# Which side chains suit the helical face of a RidA family protein?

What does the binder cover? It lies over an exposed patch of a RidA family protein from a Myxococcales bacterium. Much of the patch is helical: A51, S52 and H55 on one stretch, D87, F88, P89 and A90 on another, leading on to A93, I94, T97 and Y98. Loop residues I15, D49 and D84 sit at its edges. The surface is mixed, with small alanines, a greasy I94, polar H55 and T97, and several acids.

Target sequence: MSKFAVVSTDVPAPIGPYSAAIATTGARTIYVSGQIAINPATQVFEDGDVASQTHMVMRNLGAVLRAGGATYSDLVKVTVYLRDMADFPAVNAIYGTYLSQPFPARATVQAAGLPRAAAVEIDGIAVVDA

The binder is an antibody Fv, with a heavy chain (HC) and a light chain (LC), each numbered sequentially from its first residue.

Starting design, HC then LC: VH: QVQLVQSGAEVKKPGESVKVSCKASGYNFEIYFIHWVRQAPGQGLEWMGWILALKDKTQYNEKFKGRVTITADKSTSTAYMELSSLRSEDTAVYYCARGVVSLDYWGQGTTVTVSS VL: DIQMTQSPSSLSASVGDRVTITCKASQNEESSLAWYQQKPGKAPKLLISSATKLQSGVPSRFSGSGSGTDFTLTISSLQPEDFATYFCQQWFLQPATFGQGTKVEIK

Predicted structure:
């Protein structure tokens, strides 16, 4: 098993789709560049609402992972960058529909600016056995 | 423009089931949540659950304890809510609404009357 | 469950009045609060999301403020079409819950 959640009663319990930490023993690490809502077929940034942008970002993340021989379940670390922290609940709800336990470790921050004035950008680290 | 159009009013007896439809148009149906919210006469609003058709995922208010089933048909852009084992306190207007957490577009409502 | 208590339950006002409606959450919900307007026989209409974000097409006389447990909807100059019932809704924790409503009536 290349990925497992670190659990402790001495730390705050997760209140969303993340783990306090992920431990890994996998041999190959994949670092995924931050994804924004660029449509890969048209190469155009789609300036839709935060919901539509989050779906596109998560699908772009999935596509990069698959190209590297991984899936969402191989994610060990994710960083979510928001233009506006008020969008966090909506982004979080959609994000969680793409993942399953054990969830990657995660940080979420409001950025002073994002490329193309995107509403959301997400990067990640995955680890696979082979 | 975004529209949600619901099926017509229903009159039911206790113990029966009701299935309300919600036809969506004017947006990409499968990437937004469809929520179901009910309002008993003279009462406030009560969240029942949601479906995200893209992932075929649902979440339910535990208050309904398996009596509610929410489904969607992507080919017709239609969501359904079925409530079983009806009781008189289930008499309400049932709304579908689009959104993720806040609900930006609502159907017109479907009145369900449960009487013996 | 997070309980939402609105004040007042009803009020009477004249066209042009400044109207203030409050919503109090039983626990901290940050800014995860929405305001809805509902006219008799109609579905609710979203006015404000995330406590302060005015929805497209909603007149600028509507504004929201607050965070944590205390939230306010303000109508700066009441218009004839604003006579309705107003609901707050939290979406911080499931199940999503609504306030009991505030009816704004013509004086």
């Amino acid at each position: 098993m290349s990925k497992f959640a670190v659990v402790s009663t001495d730390v705050p319990a997760p209140i969303g789709p993340y783990s306090a930490a992920i431990a890994t023993t996998g041999a190959r690490t994949i670092y995924v560049s931050g994804q924004i809502a660029i449509n890969p077929a048209t190469q155009v940034f789609e300036d839709g609402d935060v919901a539509s942008q989050t779906h596109m970002v998560m699908r772009n993340l999935g596509a990069v992972l698959r190209a590297g021989g991984a899936t969402y379940s191989d994610l060990v670390k994710v960083t979510v960058y928001l233009r506006d922290m008020a969008d966090f609940p909506a982004v979080n709800a959609i994000y969680g529909t793409y993942l399953s336990q054990p969830f990657p470790a995660r940080a979420t921050v409001q950025a002073a600016g994002l490329p193309r004035a995107a509403a959301v950008e997400i990067d990640g680290i995955a680890v696979v056995d082979a | 423009q975004v529209q949600l159009v619901q099926s017509g009013a229903e009159v039911k007896k206790p113990g029966e089931s009701v299935k309300v439809s919600c036809k969506a148009s004017g947006y990409n149906f499968e990437i937004y949540f469809i929520h179901w919210v009910r309002q008993a006469p003279g009462q406030g609003l009560e969240w029942m659950g949601w479906i995200l058709a893209l992932k075929d995922k649902t979440q339910y208010n535990e208050k309904f304890k398996g009596r509610v089933t929410i489904t969607a048909d992507k080919s017709t852009s239609t969501a359904y809510m079925e409530l079983s084992s009806l009781r008189s306190e289930d008499t309400a207007v049932y709304y579908c609404a689009r959104g993720v957490v806040s609900l930006d577009y609502w159907g017109q409502g479907t009145t369900v009357t449960v009487s013996s | 469950d997070i309980q939402m208590t609105q004040s007042p339950s009803s009020l009477s006002a004249s066209v042009g009045d400044r109207v203030t409606i409050t919503c109090k959450a039983s626990q901290n919900e940050e800014s995860s609060l929405a305001w809805y307007q509902q006219k008799p026989g109609k579905a609710p209409k979203l006015l404000i999301s995330s406590a302060t974000k005015l929805q497209s097409g909603v007149p600028s006389r509507f504004s929201g403020s607050g965070s944590g447990t205390d939230f306010t909807l303000t109508i700066s100059s009441l218009q004839p079409e604003d006579f309705a019932t107003y609901f707050c809704q939290q979406w911080f924790l499931q199940p999503a819950t609504f306030g009991q409503g505030t009816k704004v009536e013509i004086k």

In the starting model, HC covers most of the patch. I31, Y32 and F33 reach D49, A51, S52, H55 and A93; L52, K55 and K57 gather around T97; V100 sits on A90 and I94. LC adds S50 at A86 and W91 at P89.

Structures and binding effects here are all calculated; none has been measured. Each mutation is tried on the best design so far and kept only if predicted binding improves.

## HC V100I

V100, in CDR-H3, rests against target A90 and I94. What happens if isoleucine, one carbon larger, replaces it?

Prediction: the mutation is neutral, and the starting design remains the best design so far. I100 keeps A90 and I94 and also reaches A51. The extra contact is probably too small a gain to matter.

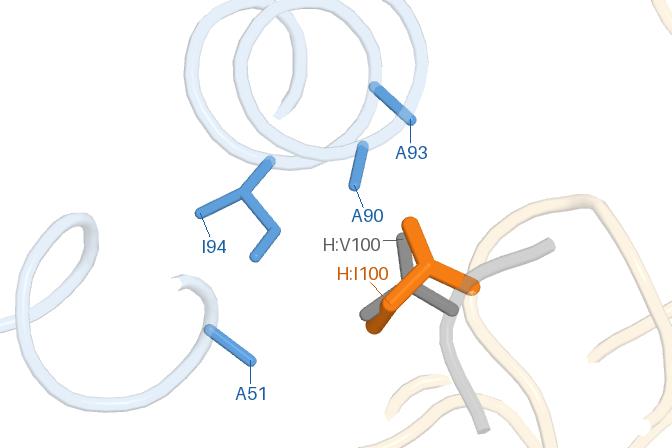
HC V100I, old side chain gray and new one orange, with target A51, A90, A93 and I94 in blue. The close-ups each come from a single predicted structure, whose polar contacts are dashed; the text goes by what most predictions agree on, which may be fewer bonds.

## HC Y32A

Y32, in CDR-H1, hydrogen-bonds to target D49 and lies against D49 and A51. Can alanine stand in for it?

Prediction: binding is far weaker, so Y32 stays. The model gives no reliable placement for the mutant, and new contacts cannot be read. Alanine has neither the ring nor the hydroxyl, which likely costs both kinds of contact.

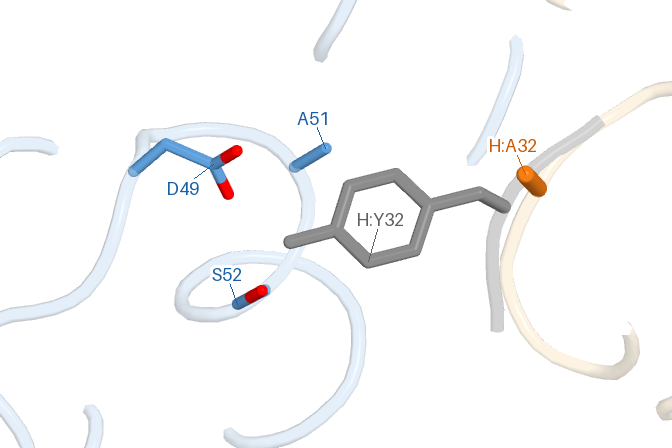
HC Y32A, with target D49, A51 and S52.

## HC L52D

L52, in CDR-H2, makes greasy contact with target H55 and T97. Does a shorter, charged aspartate work there?

Prediction: binding is about the same, and the mutation is not kept. D52 hydrogen-bonds to T97, while I31 gains contact with A51 and K57 bonds to the backbone of L99. The new polar contacts may offset the lost greasy ones.

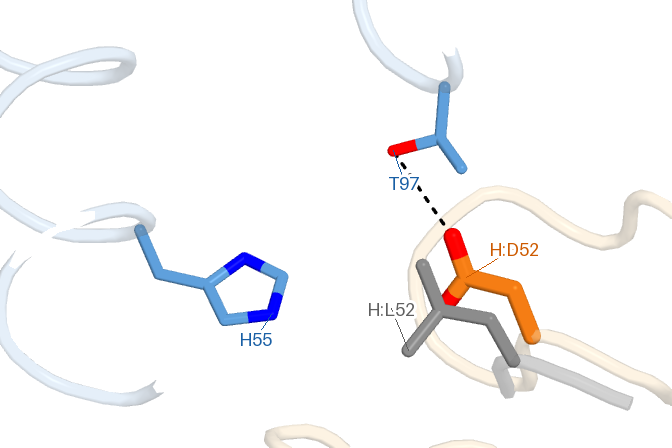
HC L52D, with target H55 and T97.

## HC W50Y

W50, at the start of CDR-H2, only grazes target T97. Does it matter if a smaller aromatic, tyrosine, takes its place?

Prediction: the mutation is neutral, leaving the best design so far unchanged. Y50 has no lasting contact with the target. Since W50 contributes little contact to begin with, little seems to be lost.

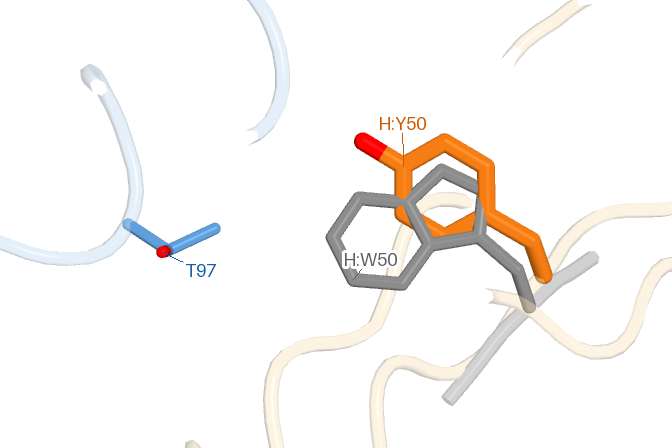
HC W50Y, with target T97.

## HC Y32F

Y32 comes up again, with its hydrogen bond to target D49 and its contact with D49 and A51. Phenylalanine keeps the ring but drops the hydroxyl. Is the ring enough?

Prediction: no, the mutation is strongly deleterious and is set aside. The mutant has no dependable modelled position. The likely reason is the missing hydroxyl, without which the side chain cannot hydrogen-bond to D49.

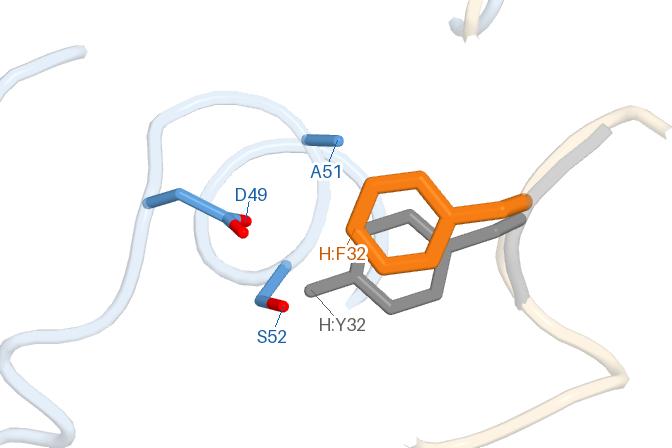
HC Y32F, with target D49, A51 and S52.

## HC L52Y

L52 touches target H55 and T97. Could tyrosine, larger and aromatic but with a polar tip, use the same spot?

Prediction: binding is much weaker, and L52 is retained. The modelled complex is too uncertain to show what Y52 touches. Tyrosine's bulk may be more than this position can hold.

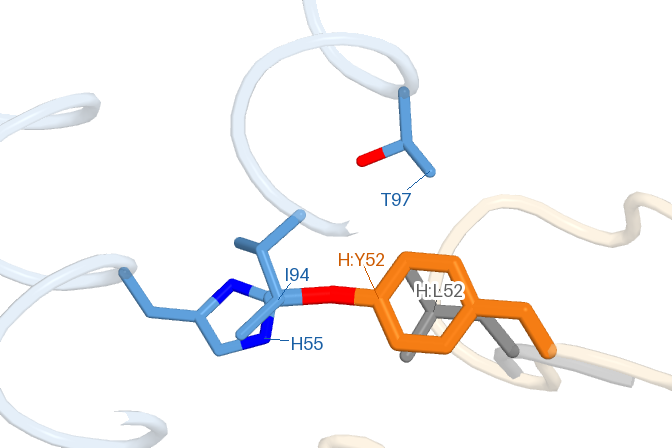
HC L52Y, with target H55, I94 and T97.

## HC K55A

K55, in CDR-H2, lies along target T97 and Y98. What if its long side chain is cut back to alanine?

Prediction: the mutation is highly deleterious, and K55 remains. No trustworthy arrangement emerges for the mutant. Alanine is probably too short to keep the contacts that lysine makes with T97 and Y98.

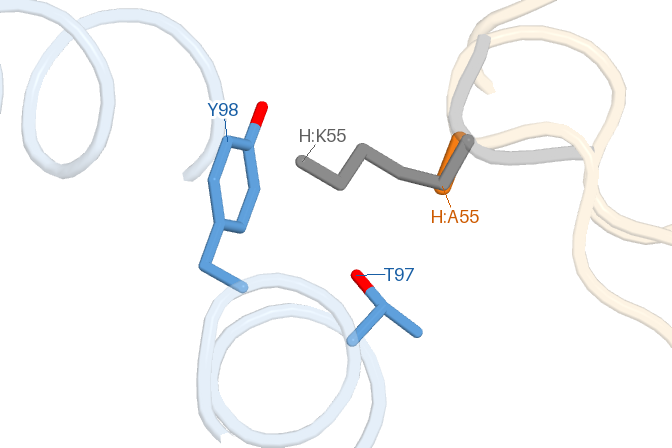
HC K55A, with target T97 and Y98.

## HC L52F

At L52, beside target H55 and T97, phenylalanine offers an aromatic ring without tyrosine's hydroxyl. Does that fare differently?

Prediction: binding is again far weaker, and the best design so far keeps L52. The model cannot place this mutant with confidence either. Both large aromatics fail here while the smaller aspartate is tolerated, so size is a more likely problem than polarity.

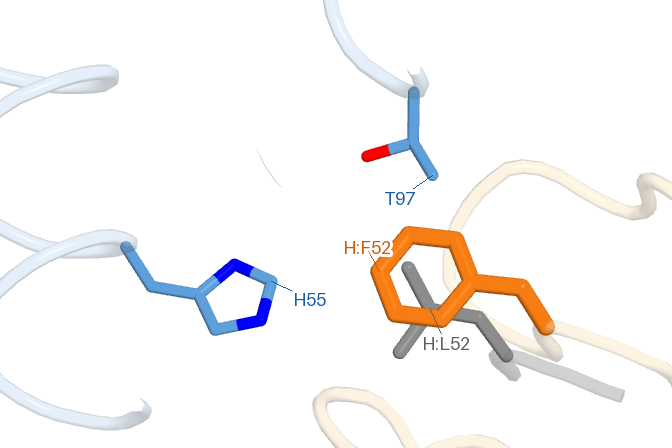
HC L52F, with target H55 and T97.

## HC K57R

K57, in CDR-H2, hydrogen-bonds to the backbone of target T97 and also lies against that residue. Is arginine, with the same positive charge, an equal partner?

Prediction: it is, since binding is essentially unchanged; the mutation is not carried forward. R57 repeats both contacts with T97, which fits the neutral result.

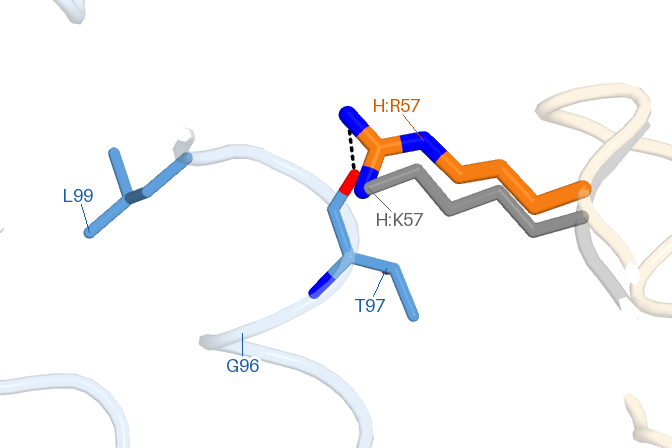
HC K57R, with target G96, T97 and L99.

## HC Y32R

Y32 bonds to target D49, an acid, and touches A51. Arginine is positively charged. Can charge replace the tyrosine?

Prediction: binding is far weaker, and Y32 stays in place. The mutant's pose is unreliable, so whether R32 ever meets D49 is unknown. Opposite charge alone does not appear to make up for the lost tyrosine.

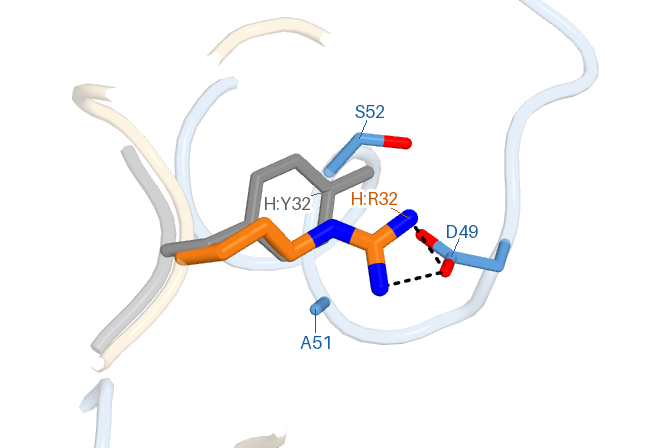
HC Y32R, with target D49, A51 and S52.

## HC L54Q

L54, in CDR-H2, makes only marginal contact with target H55, R59 and Y98. Is a polar glutamine of similar size acceptable?

Prediction: the mutation is strongly deleterious and is dropped. No new contacts can be trusted. Such slight starting contacts do not really explain so large a loss; a need for a greasy side chain here is possible, but uncertain.

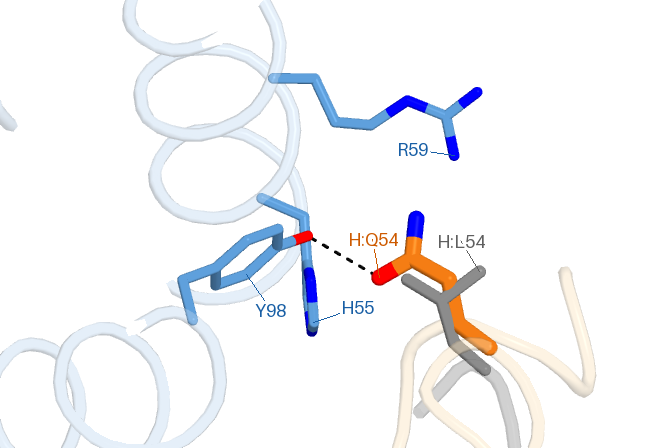
HC L54Q, with target H55, R59 and Y98.

## HC Y32S

Serine has a hydroxyl but no ring. With Y32 bonded to target D49 and resting on A51, is a small hydroxyl side chain sufficient?

Prediction: it is not; binding is much weaker and the best design so far stands. The model finds no settled position for S32. Phenylalanine has the ring alone and serine a hydroxyl alone, so the site seems to need both together.

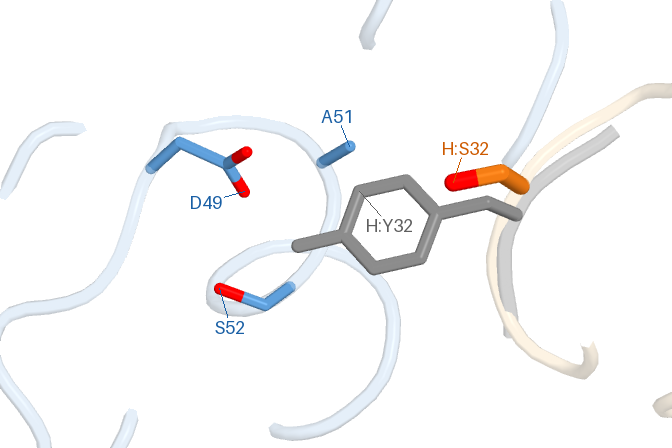
HC Y32S, with target D49, A51 and S52.

## LC S50L

S50, in CDR-L2, hydrogen-bonds through its side chain to the backbone of target A86. What does leucine, larger and nonpolar, do there?

Prediction: binding is far weaker, and S50 is kept. The mutant's interface cannot be read with confidence. Leucine's side chain cannot make that hydrogen bond, and its added bulk may also be unwelcome.

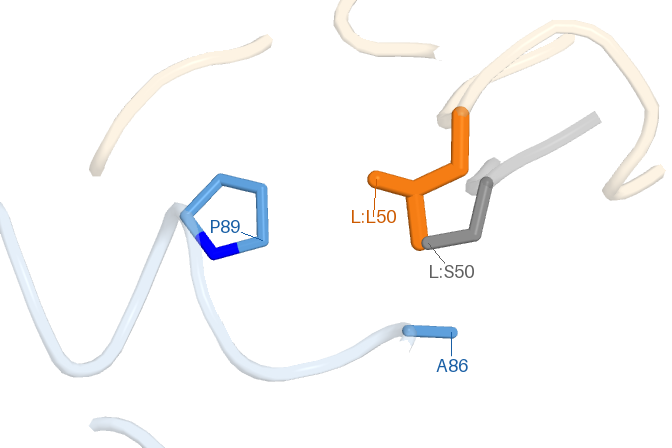
LC S50L, with target A86 and P89.

## HC V100M

V100 sits against target A90 and I94. Methionine is also greasy, but longer. Does the extra reach help?

Prediction: the mutation is highly deleterious, and V100 remains. Its contacts are left unresolved by the model. As isoleucine is tolerated, greasiness is not the obstacle; methionine's length may be.

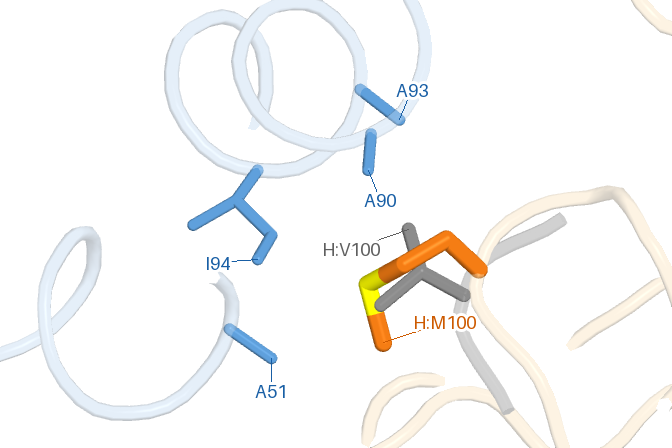
HC V100M, with target A51, A90, A93 and I94.

## LC K53R

K53, in CDR-L2, comes only marginally close to target D87. Does swapping one positive side chain for another change anything?

Prediction: binding is stronger, and LC K53R joins the best design so far. R53 forms salt bridges with both D84 and D87. Arginine's broader charged group probably suits this pair of acids better than lysine does.

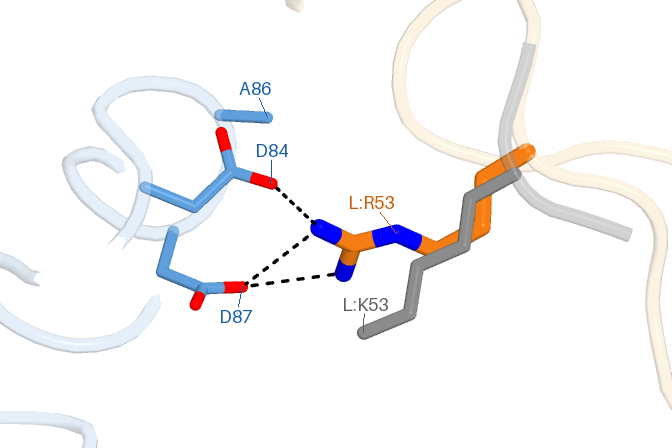
LC K53R, with target D84, A86 and D87.

## HC K55R

The best design so far now carries LC R53. In CDR-H2, HC K55 still lies along target T97 and Y98. Does arginine improve on it?

Prediction: the mutation is beneficial and is carried forward beside LC K53R. R55 keeps contact with T97 and Y98 and adds a hydrogen bond to the backbone of T97. That added bond is a plausible source of the gain.

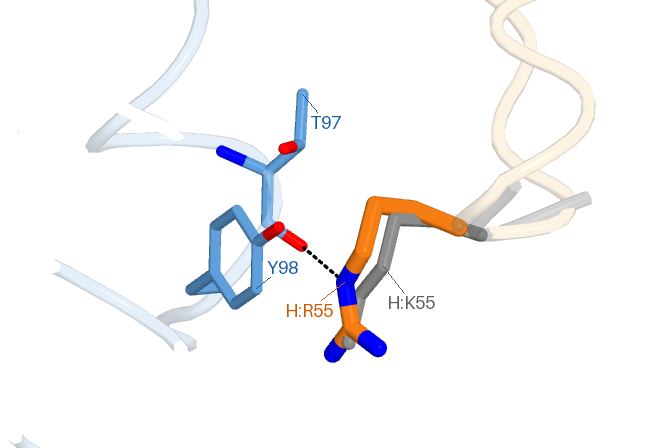
HC K55R, with target T97 and Y98.

## LC P95T

With LC R53 and HC R55 in place, attention turns to LC P95, in CDR-L3, which has no steady contact with the target. Can threonine there have any effect?

Prediction: binding is stronger again, and LC P95T is kept. T95 itself still touches nothing steadily. Elsewhere, HC V101 gains A90 and LC E30 gains I15 and F88, while LC S50 loses its bond to A86 and W91 its contact with P89. Any benefit is therefore indirect, perhaps through a shift in the loop, though the contacts do not prove it.

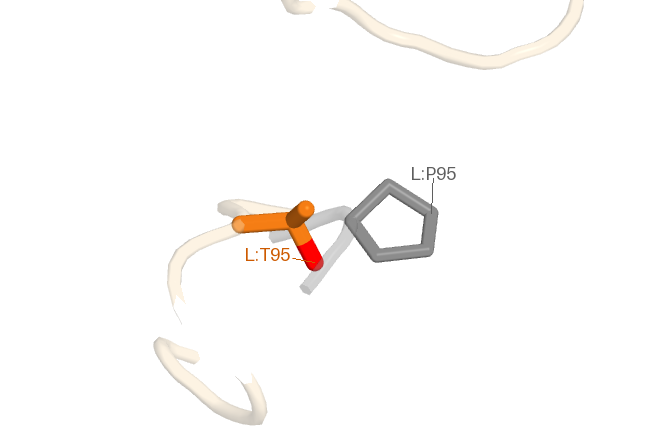
LC P95T, where no target residue is close enough to be drawn.

## The final design

Which design is the overall best? It is the one combining LC K53R, HC K55R and LC P95T, and its predicted binding is far stronger than that of the starting design.

Final design, HC then LC: VH: QVQLVQSGAEVKKPGESVKVSCKASGYNFEIYFIHWVRQAPGQGLEWMGWILALRDKTQYNEKFKGRVTITADKSTSTAYMELSSLRSEDTAVYYCARGVVSLDYWGQGTTVTVSS VL: DIQMTQSPSSLSASVGDRVTITCKASQNEESSLAWYQQKPGKAPKLLISSATRLQSGVPSRFSGSGSGTDFTLTISSLQPEDFATYFCQQWFLQTATFGQGTKVEIK

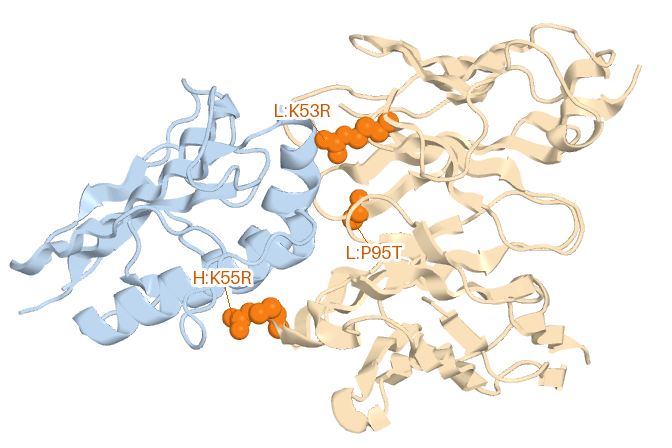
The whole final complex, target pale blue and binder pale orange, with the side chains that differ from the start as orange spheres.

## What does this target want from a binder?

The predictions favor tyrosine at HC 32, facing D49 and A51: every replacement tried there is heavily penalized, including those that keep only the ring or only a hydroxyl.

Around T97, they favor a long, positive side chain at HC 55, with arginine ahead of lysine and alanine much worse. At HC 57, lysine and arginine serve equally well. HC 52 accepts leucine or aspartate but neither large aromatic, so bulk is best avoided. HC 54 is better left as leucine than made glutamine, for reasons that remain unclear.

Against A90 and I94, HC 100 suits a compact, branched greasy side chain: valine and isoleucine are equivalent, and methionine is to be avoided.

On the light chain, arginine at 53 answers the acids D84 and D87. Leucine at 50 is disfavored, yet the final model does without the bond from S50 to A86, so bulk may matter more there than the lost bond. In that model LC E30 also pairs with R106 and bonds to N92, a promising contact that no mutation has tested directly. Threonine at LC 95 is favored without touching the target, a reminder that a residue away from the interface can still matter.